Interviewer: The site on this LEA type 2 family protein from Planctomycetota is largely hydrophobic and spans both strands and helices. How does a 77-residue minibinder cover it with side chains that fit?

The target is MNCPAGLRVAVVAAGAAVWLSSLTGCAALQKPTAEIVGMTVQNVALDQATMLFNVKVDNPYGVPLPLGTLDYALSSQGRRFLSGTATDLGAVPAGASKTLDVPVRLSYLELMNAVKDVRPGSTVPYQADLGLSMDLPWMGTHRVPMSRDGQLTVPTTSSLLDRLRGLAR

The starting binder is NSEAKLEKQMEDFVVKAAKEMLKLARLLFPGSDEELEEKAIFLAMIFYMFLKAFVNFFRTAFGSDEEAEEAEKKLNQ

In silico complex, binder last:
Amino acid sequence: MNCPAGLRVAVVAAGAAVWLSSLTGCAALQKPTAEIVGMTVQNVALDQATMLFNVKVDNPYGVPLPLGTLDYALSSQGRRFLSGTATDLGAVPAGASKTLDVPVRLSYLELMNAVKDVRPGSTVPYQADLGLSMDLPWMGTHRVPMSRDGQLTVPTTSSLLDRLRGLAR
Amino acid sequence: NSEAKLEKQMEDFVVKAAKEMLKLARLLFPGSDEELEEKAIFLAMIFYMFLKAFVNFFRTAFGSDEEAEEAEKKLNQ
Repeated sequence: MNCPAGLRVAVVAAGAAVWLSSLTGCAALQKPTAEIVGMTVQNVALDQATMLFNVKVDNPYGVPLPLGTLDYALSSQGRRFLSGTATDLGAVPAGASKTLDVPVRLSYLELMNAVKDVRPGSTVPYQADLGLSMDLPWMGTHRVPMSRDGQLTVPTTSSLLDRLRGLAR
Repeated sequence: NSEAKLEKQMEDFVVKAAKEMLKLARLLFPGSDEELEEKAIFLAMIFYMFLKAFVNFFRTAFGSDEEAEEAEKKLNQ
């Protein structure tokens, strides 16, 4: 049951078919995890903003977890308005945790264009993409893609909405 | 609590970005200040919802286990 939500696939090209099956199966209770535990604003400019997500990675395995490169994007209606790449992530030692700073860029114009036809109370489609690229000494670089499509409904009330209206004064 | 802290940080970021989006909109589009402010606020609300969806996707893709394990056990019967 602990199947990956979406398409988590770790491919080890040196393995036999048995190894590949094991890696694609639902690893039960001891899998690597990552969680966004915070964020900081790096820069806010006229046309874009950048921020750093603070990502805590936990490696329960008895071997180091190579992270390499993480890439990510968020799109709506064919427009990528949020994206980034974190490189030189190194590895998380066996049985350890490591916190990474993951840079993310927001393009205001791409966001405006992505949702220009959205009305209050309607839904907004989105596509989220992640890719983890690992440089394995014996097999070269392997990228594991993950994605999700979904829809969001914009709420008509919230504490954030009240804050935004207060600042517009 | 770390989740509440993250949500506040996201809201703070969205407010900062909304101010810049409004400035950009005033440079690029015709309209009264009030009309452009309403549009910027709506855009900021949409952006916040996208940001929450991305955070949730990241959590499920890389597994914050607490919620995933509970949902899994319910499905596992």

Designer: It lays two helices across the site. These structures and outcomes are all computed, so real binding may differ. Mutated residues are always the binder's, and the partners I name are the target's.

Interviewer: Are Lys16 to Arg, Phe29 to Met and Ser64 to Gly predicted to strengthen or weaken binding?

Designer: Neither, so the start remains the working design. Arg16, like lysine, only grazes Val41 and Val44. The two loop positions lose faint contacts, suggesting they contribute little.

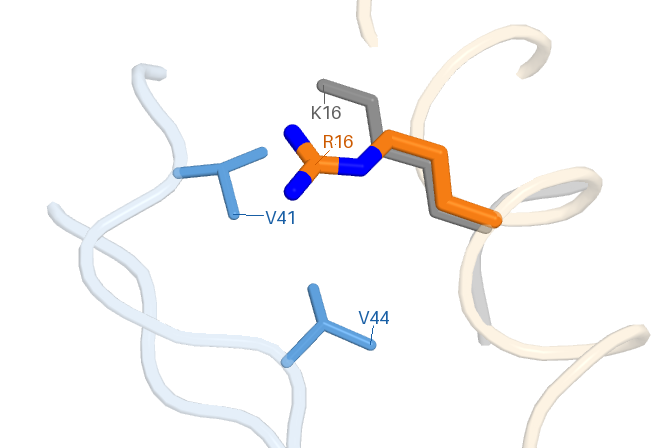
Lys16 to Arg near target Val41 and Val44, with the old side chain gray, the new orange and the target blue. Only one of the repeated predictions is pictured each time, with dashes for its possible hydrogen bonds; a bond that most other predictions lack is treated as absent in the text.

Interviewer: Say whether Met21 to Asp, Phe50 to Ser and Asn76 to Trp raise predicted binding.

Designer: They lower it and are dropped. Phe50 fills a pocket including Leu74, Phe81, Leu111 and Tyr126; serine reaches only Phe81. Asp21 hydrogen-bonds to Tyr108 but loses Leu111 and Met112, while Trp76 finds no steady partner. Lost hydrophobic burial is the likely cost.

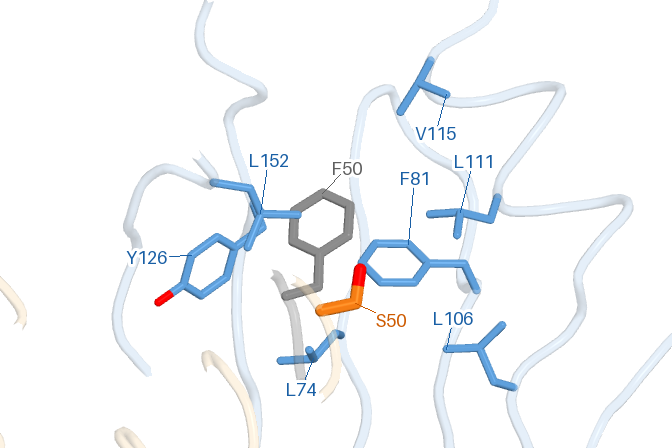
Phe50 to Ser among target Leu74, Phe81, Leu111 and Tyr126.

Interviewer: Does Glu20 to Lys leave less predicted affinity?

Designer: No, it gives more, and joins the working design. Either side chain lies against Val44, Ala45 and Tyr108, so local contacts don't explain the gain. Elsewhere, binder Asp65 forms a salt bridge with Lys31.

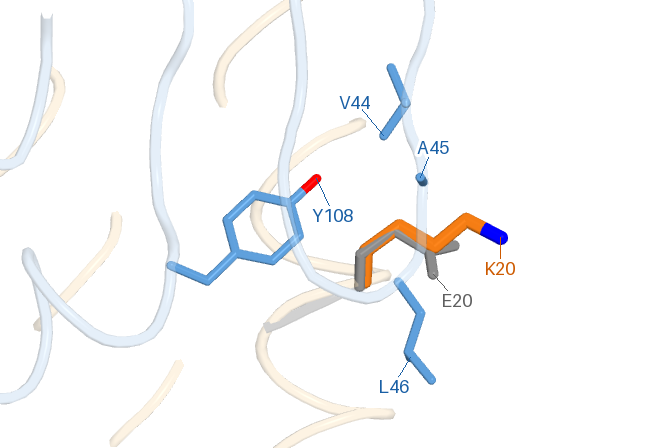
Glu20 to Lys beside target Val44, Ala45 and Tyr108.

Interviewer: Are Phe13 to Leu and Phe42 to Asn an upgrade or a downgrade?

Designer: A predicted upgrade, and both stay. Leu13, in the first helix, keeps Met39, Val41 and Met51 but releases Ala49. Asn42, in the second, trades some ring packing for a hydrogen bond to the Val118 backbone. Neither can take sole credit.

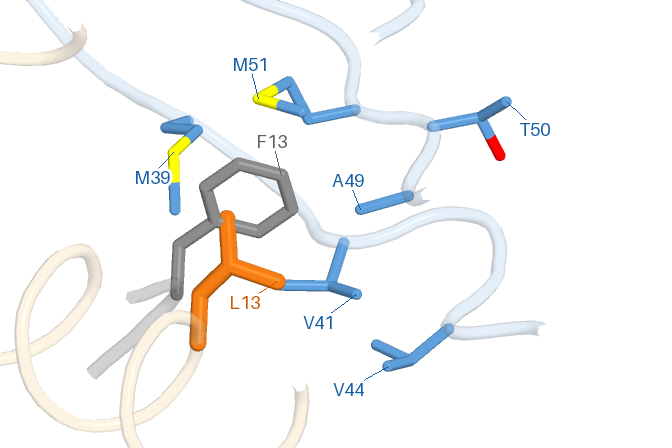
Phe13 to Leu near target Met39, Val41 and Met51.

Interviewer: Would Ile41 to Val, Phe50 to Trp and Ala53 to Met be preferred?

Designer: No, the working design is predicted to bind better. Val41 of the binder loses Arg165, and Met53 adds no partners. Trp50 gains Ser76 but loses Leu74 and Leu111, so the larger ring may suit the pocket less well.

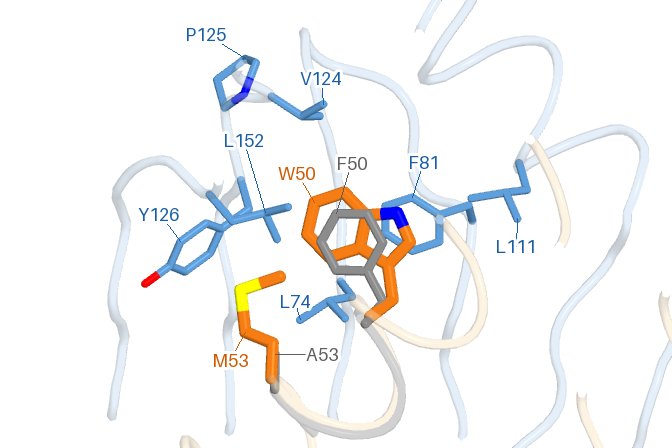
Phe50 to Trp and Ala53 to Met near target Phe81, Tyr126 and Leu152.

Interviewer: With Met10 to Phe, Phe58 to Leu and Gly63 to Arg, is binding tighter or looser?

Designer: Tighter in the prediction, and all three carry forward. Phe10 adds the target's Phe53 to its Met39 contact. Arg63, in a loop, makes backbone hydrogen bonds involving Pro32 and Arg148. Leu58 keeps only Ile36 from a broad hydrophobic patch, so more contact need not mean better fit.

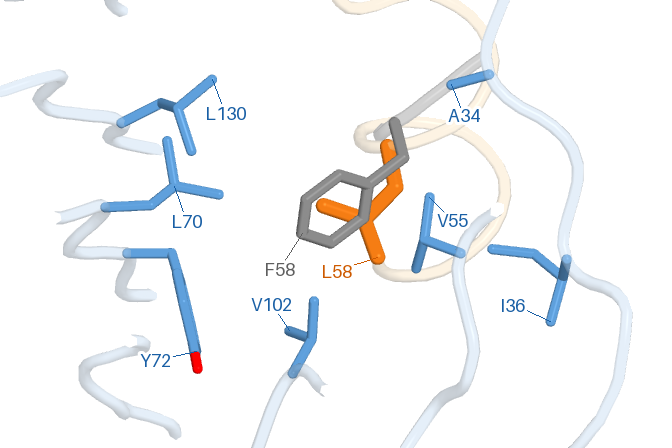
Phe58 to Leu near target Ala34, Ile36 and Leu130.

Interviewer: Is returning Phe10 to Met predicted to strengthen or weaken binding?

Designer: Neither, and Phe10 stays. Methionine keeps Met39 but loses the target's Phe53, so that aromatic contact probably does not account for the previous gain.

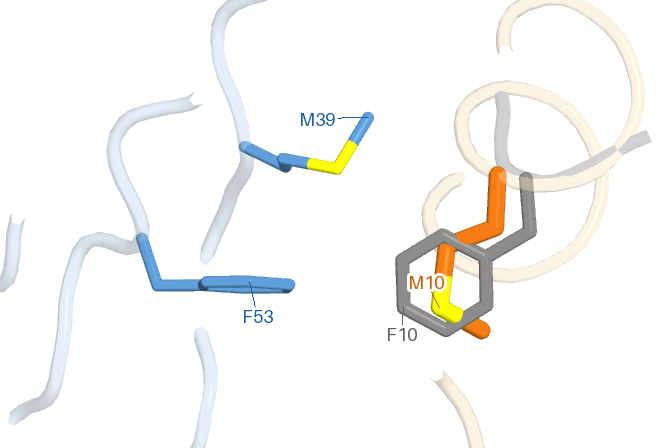
Phe10 to Met beside target Met39 and Phe53.

Interviewer: Say whether Ala18 to Gly and Arg63 to Ala raise predicted binding.

Designer: They don't; it is flat, and neither stays. Position 18 hardly reaches the target either way. Ala63 loses the Pro32 bond but keeps its backbone bond to Arg148, suggesting the arginine side chain is dispensable.

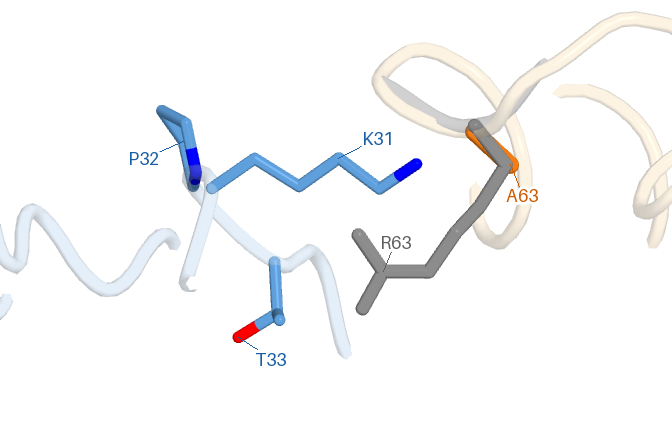
Arg63 to Ala near target Lys31, Pro32 and Thr33.

Interviewer: Do Leu43 to Ile and Phe54 to Tyr leave less predicted affinity?

Designer: Yes, and both are discarded. Ile43 keeps its partners and adds Val115. Tyr54 hydrogen-bonds to the Asp129 backbone but loses Phe53, Leu82 and Val104. Satisfying the hydroxyl may pull the ring from its hydrophobic seat, though this round cannot separate the mutations.

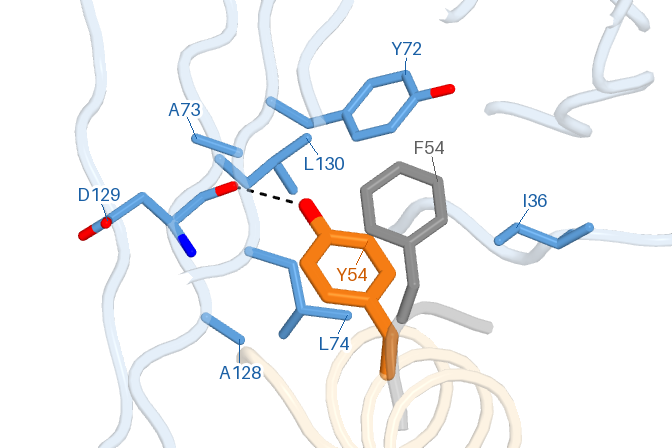
Phe54 to Tyr near target Tyr72, Leu74 and Asp129.

Interviewer: Are Phe50 to Trp and Ser64 to Gln an upgrade or a downgrade?

Designer: A predicted downgrade, so neither is kept. Position 64 stays peripheral, while Trp50 again gains Ser76 and loses Leu111. Two setbacks sharing tryptophan suggest it is too bulky here.

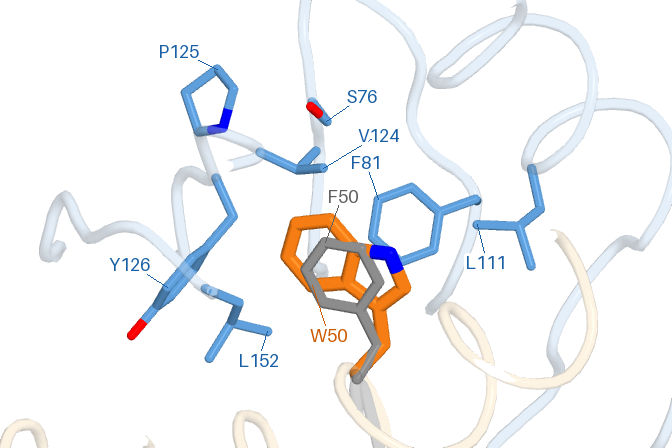
Phe50 to Trp near target Ser76, Phe81 and Leu111.

Interviewer: Would Val15 to Ile be preferred?

Designer: No, neither is predicted to bind better, so valine remains. Isoleucine adds Leu160 to the contacts with Arg163 and Leu167, but extra packing on this target helix apparently buys little.

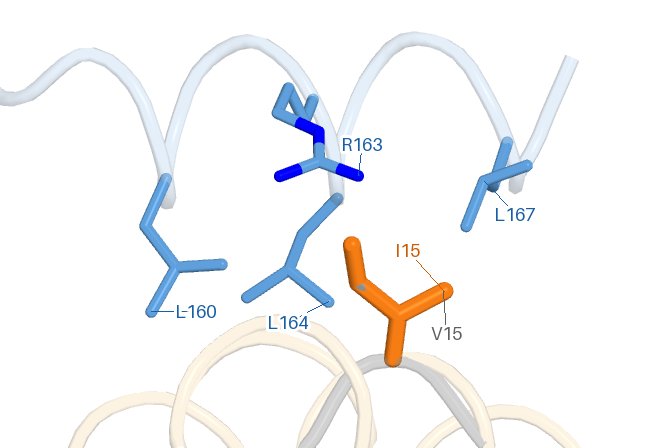
Val15 to Ile against target Leu160, Arg163 and Leu167.

Interviewer: With Ala18 to Phe and Glu37 to Arg, is binding tighter or looser?

Designer: Predicted affinity is about level, so neither stays. Phe18 rests on Leu164, which alanine only brushes, and Arg37 adds a hydrogen bond to the Ala168 backbone. Both may be too peripheral to matter.

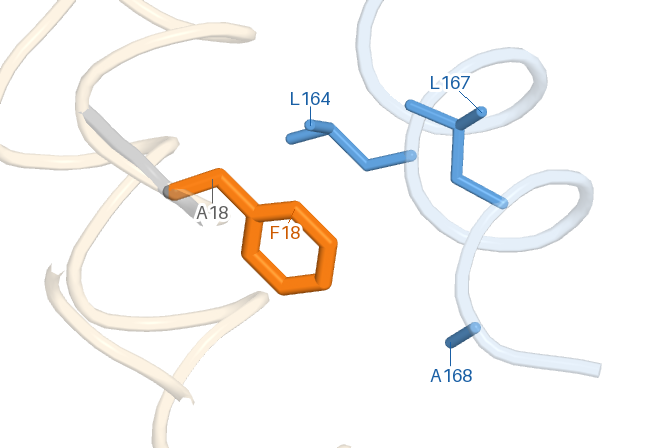
Ala18 to Phe near target Leu164, Leu167 and Ala168.

Interviewer: Is Phe29 to Asp predicted to strengthen or weaken binding?

Designer: Neither, and Phe29 remains. Aspartate gives up the contact with Met112, suggesting this loop ring is no anchor.

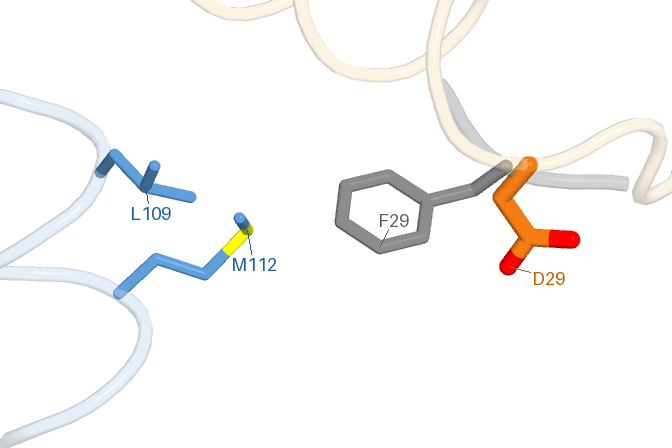
Phe29 to Asp near target Leu109 and Met112.

Interviewer: Say whether Glu37 to Ala raises predicted binding.

Designer: It doesn't; binding is flat and Glu37 stays. Alanine all but loses Ala168. With arginine also tolerated, charge seems unimportant here.

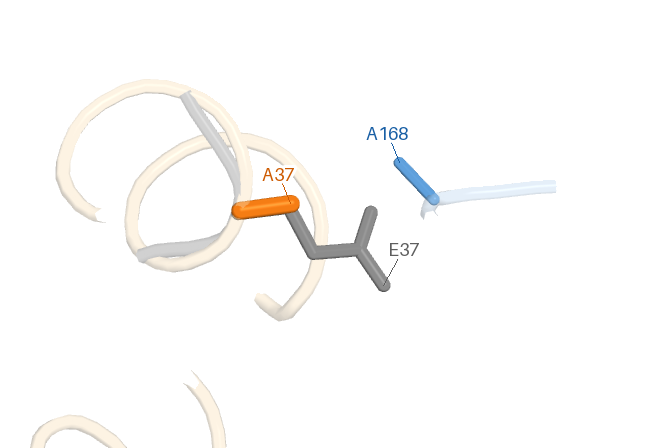
Glu37 to Ala beside target Ala168.

Interviewer: Do Lys20 to Pro and Ile46 to Ala leave less predicted affinity?

Designer: No, about the same, and neither is adopted. Pro20 keeps Leu46 and Tyr108 but loses Val44 and Ala45, while Ala46 withdraws from Leu111 and Val115. Proline usually strains a helix, and the contacts don't explain this tolerance.

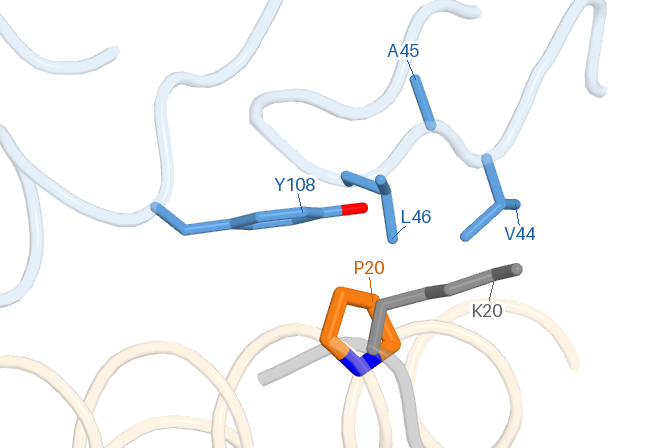
Lys20 to Pro near target Val44, Leu46 and Tyr108.

Interviewer: Are Phe10 to Tyr and Asn42 to Lys an upgrade or a downgrade?

Designer: A sideways move in the prediction, so neither stays. Tyr10 keeps Met39 and Phe53. Lys42 hydrogen-bonds to the Val118 backbone, which Asn42 by now only skims. Both positions appear flexible in what they accept.

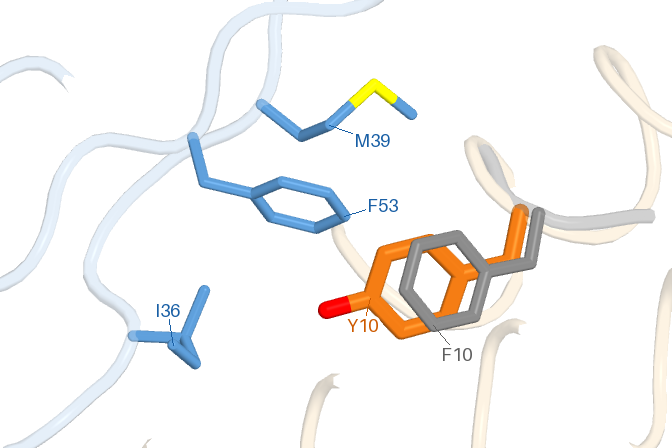
Phe10 to Tyr near target Ile36, Met39 and Phe53.

Interviewer: Would Phe47 to Glu be preferred?

Designer: No, predicted binding is about equal, and Phe47 remains. Glutamate keeps Leu106 and swaps Ala49 for Leu111. A charge among leucines is normally costly, and the contacts leave its acceptance unexplained.

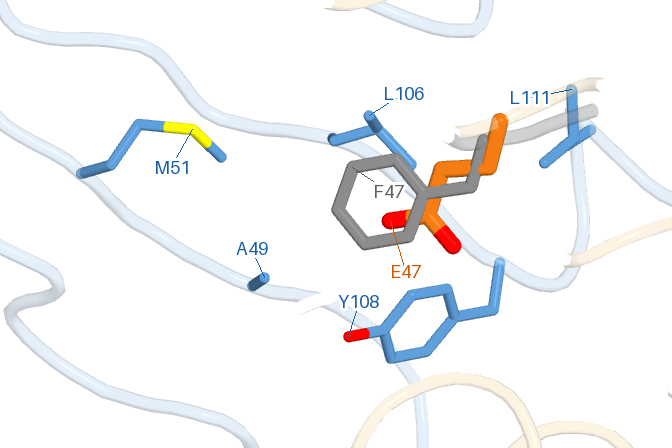
Phe47 to Glu near target Ala49, Leu106 and Leu111.

Interviewer: With Glu11 to Asp and Leu51 to Tyr, is binding tighter or looser?

Designer: Far looser in the prediction, and both are rejected. Asp11 still touches Leu160, while Tyr51 moves from the target's Met51 to its Phe53. A bulky polar ring may crowd those strands, or aspartate may weaken the binder's helix; the pair leaves this unresolved.

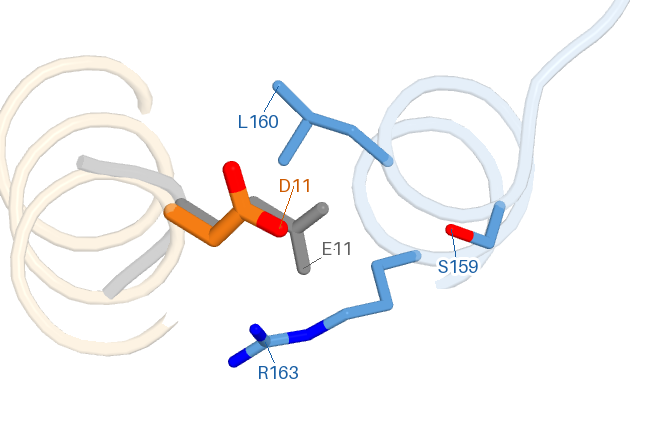
Glu11 to Asp near target Ser159, Leu160 and Arg163.

Interviewer: Which design comes out best?

Designer: The one from round six, carrying Phe10, Leu13, Lys20, Asn42, Leu58 and Arg63. It is predicted to bind far better than the start, with a confidently modelled interface.

Its sequence is NSEAKLEKQFEDLVVKAAKKMLKLARLLFPGSDEELEEKAINLAMIFYMFLKAFVNFLRTAFRSDEEAEEAEKKLNQ

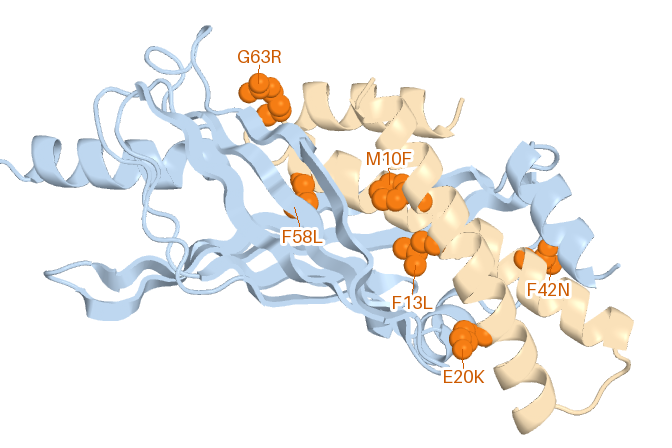
The final complex, with the target pale blue, the binder pale orange and changed side chains as orange spheres.

Interviewer: What does this target want from a binder?

Designer: The predictions favor a closely fitted hydrophobic second helix. Binder Phe50 sits among the target's Leu74, Phe81, Leu111 and Tyr126, and binder Phe54 among its Phe53, Tyr72 and Leu82. Both appear to want a plain phenyl ring. The binder's Met45 and Phe57 also pack broadly, though neither is varied.

Leucine suits binder positions 13, 51 and 58, a polar residue suits 42, and lysine is favored over glutamate at 20. Positions 10, 15, 18, 29, 37 and 63 look permissive.

The predictions argue against serine or tryptophan at 50, tyrosine at 54, and especially Asp11 together with Tyr51, though each appears only alongside other mutations. Extra bulk or a new hydrogen bond seems a poor trade when it disturbs the hydrophobic core.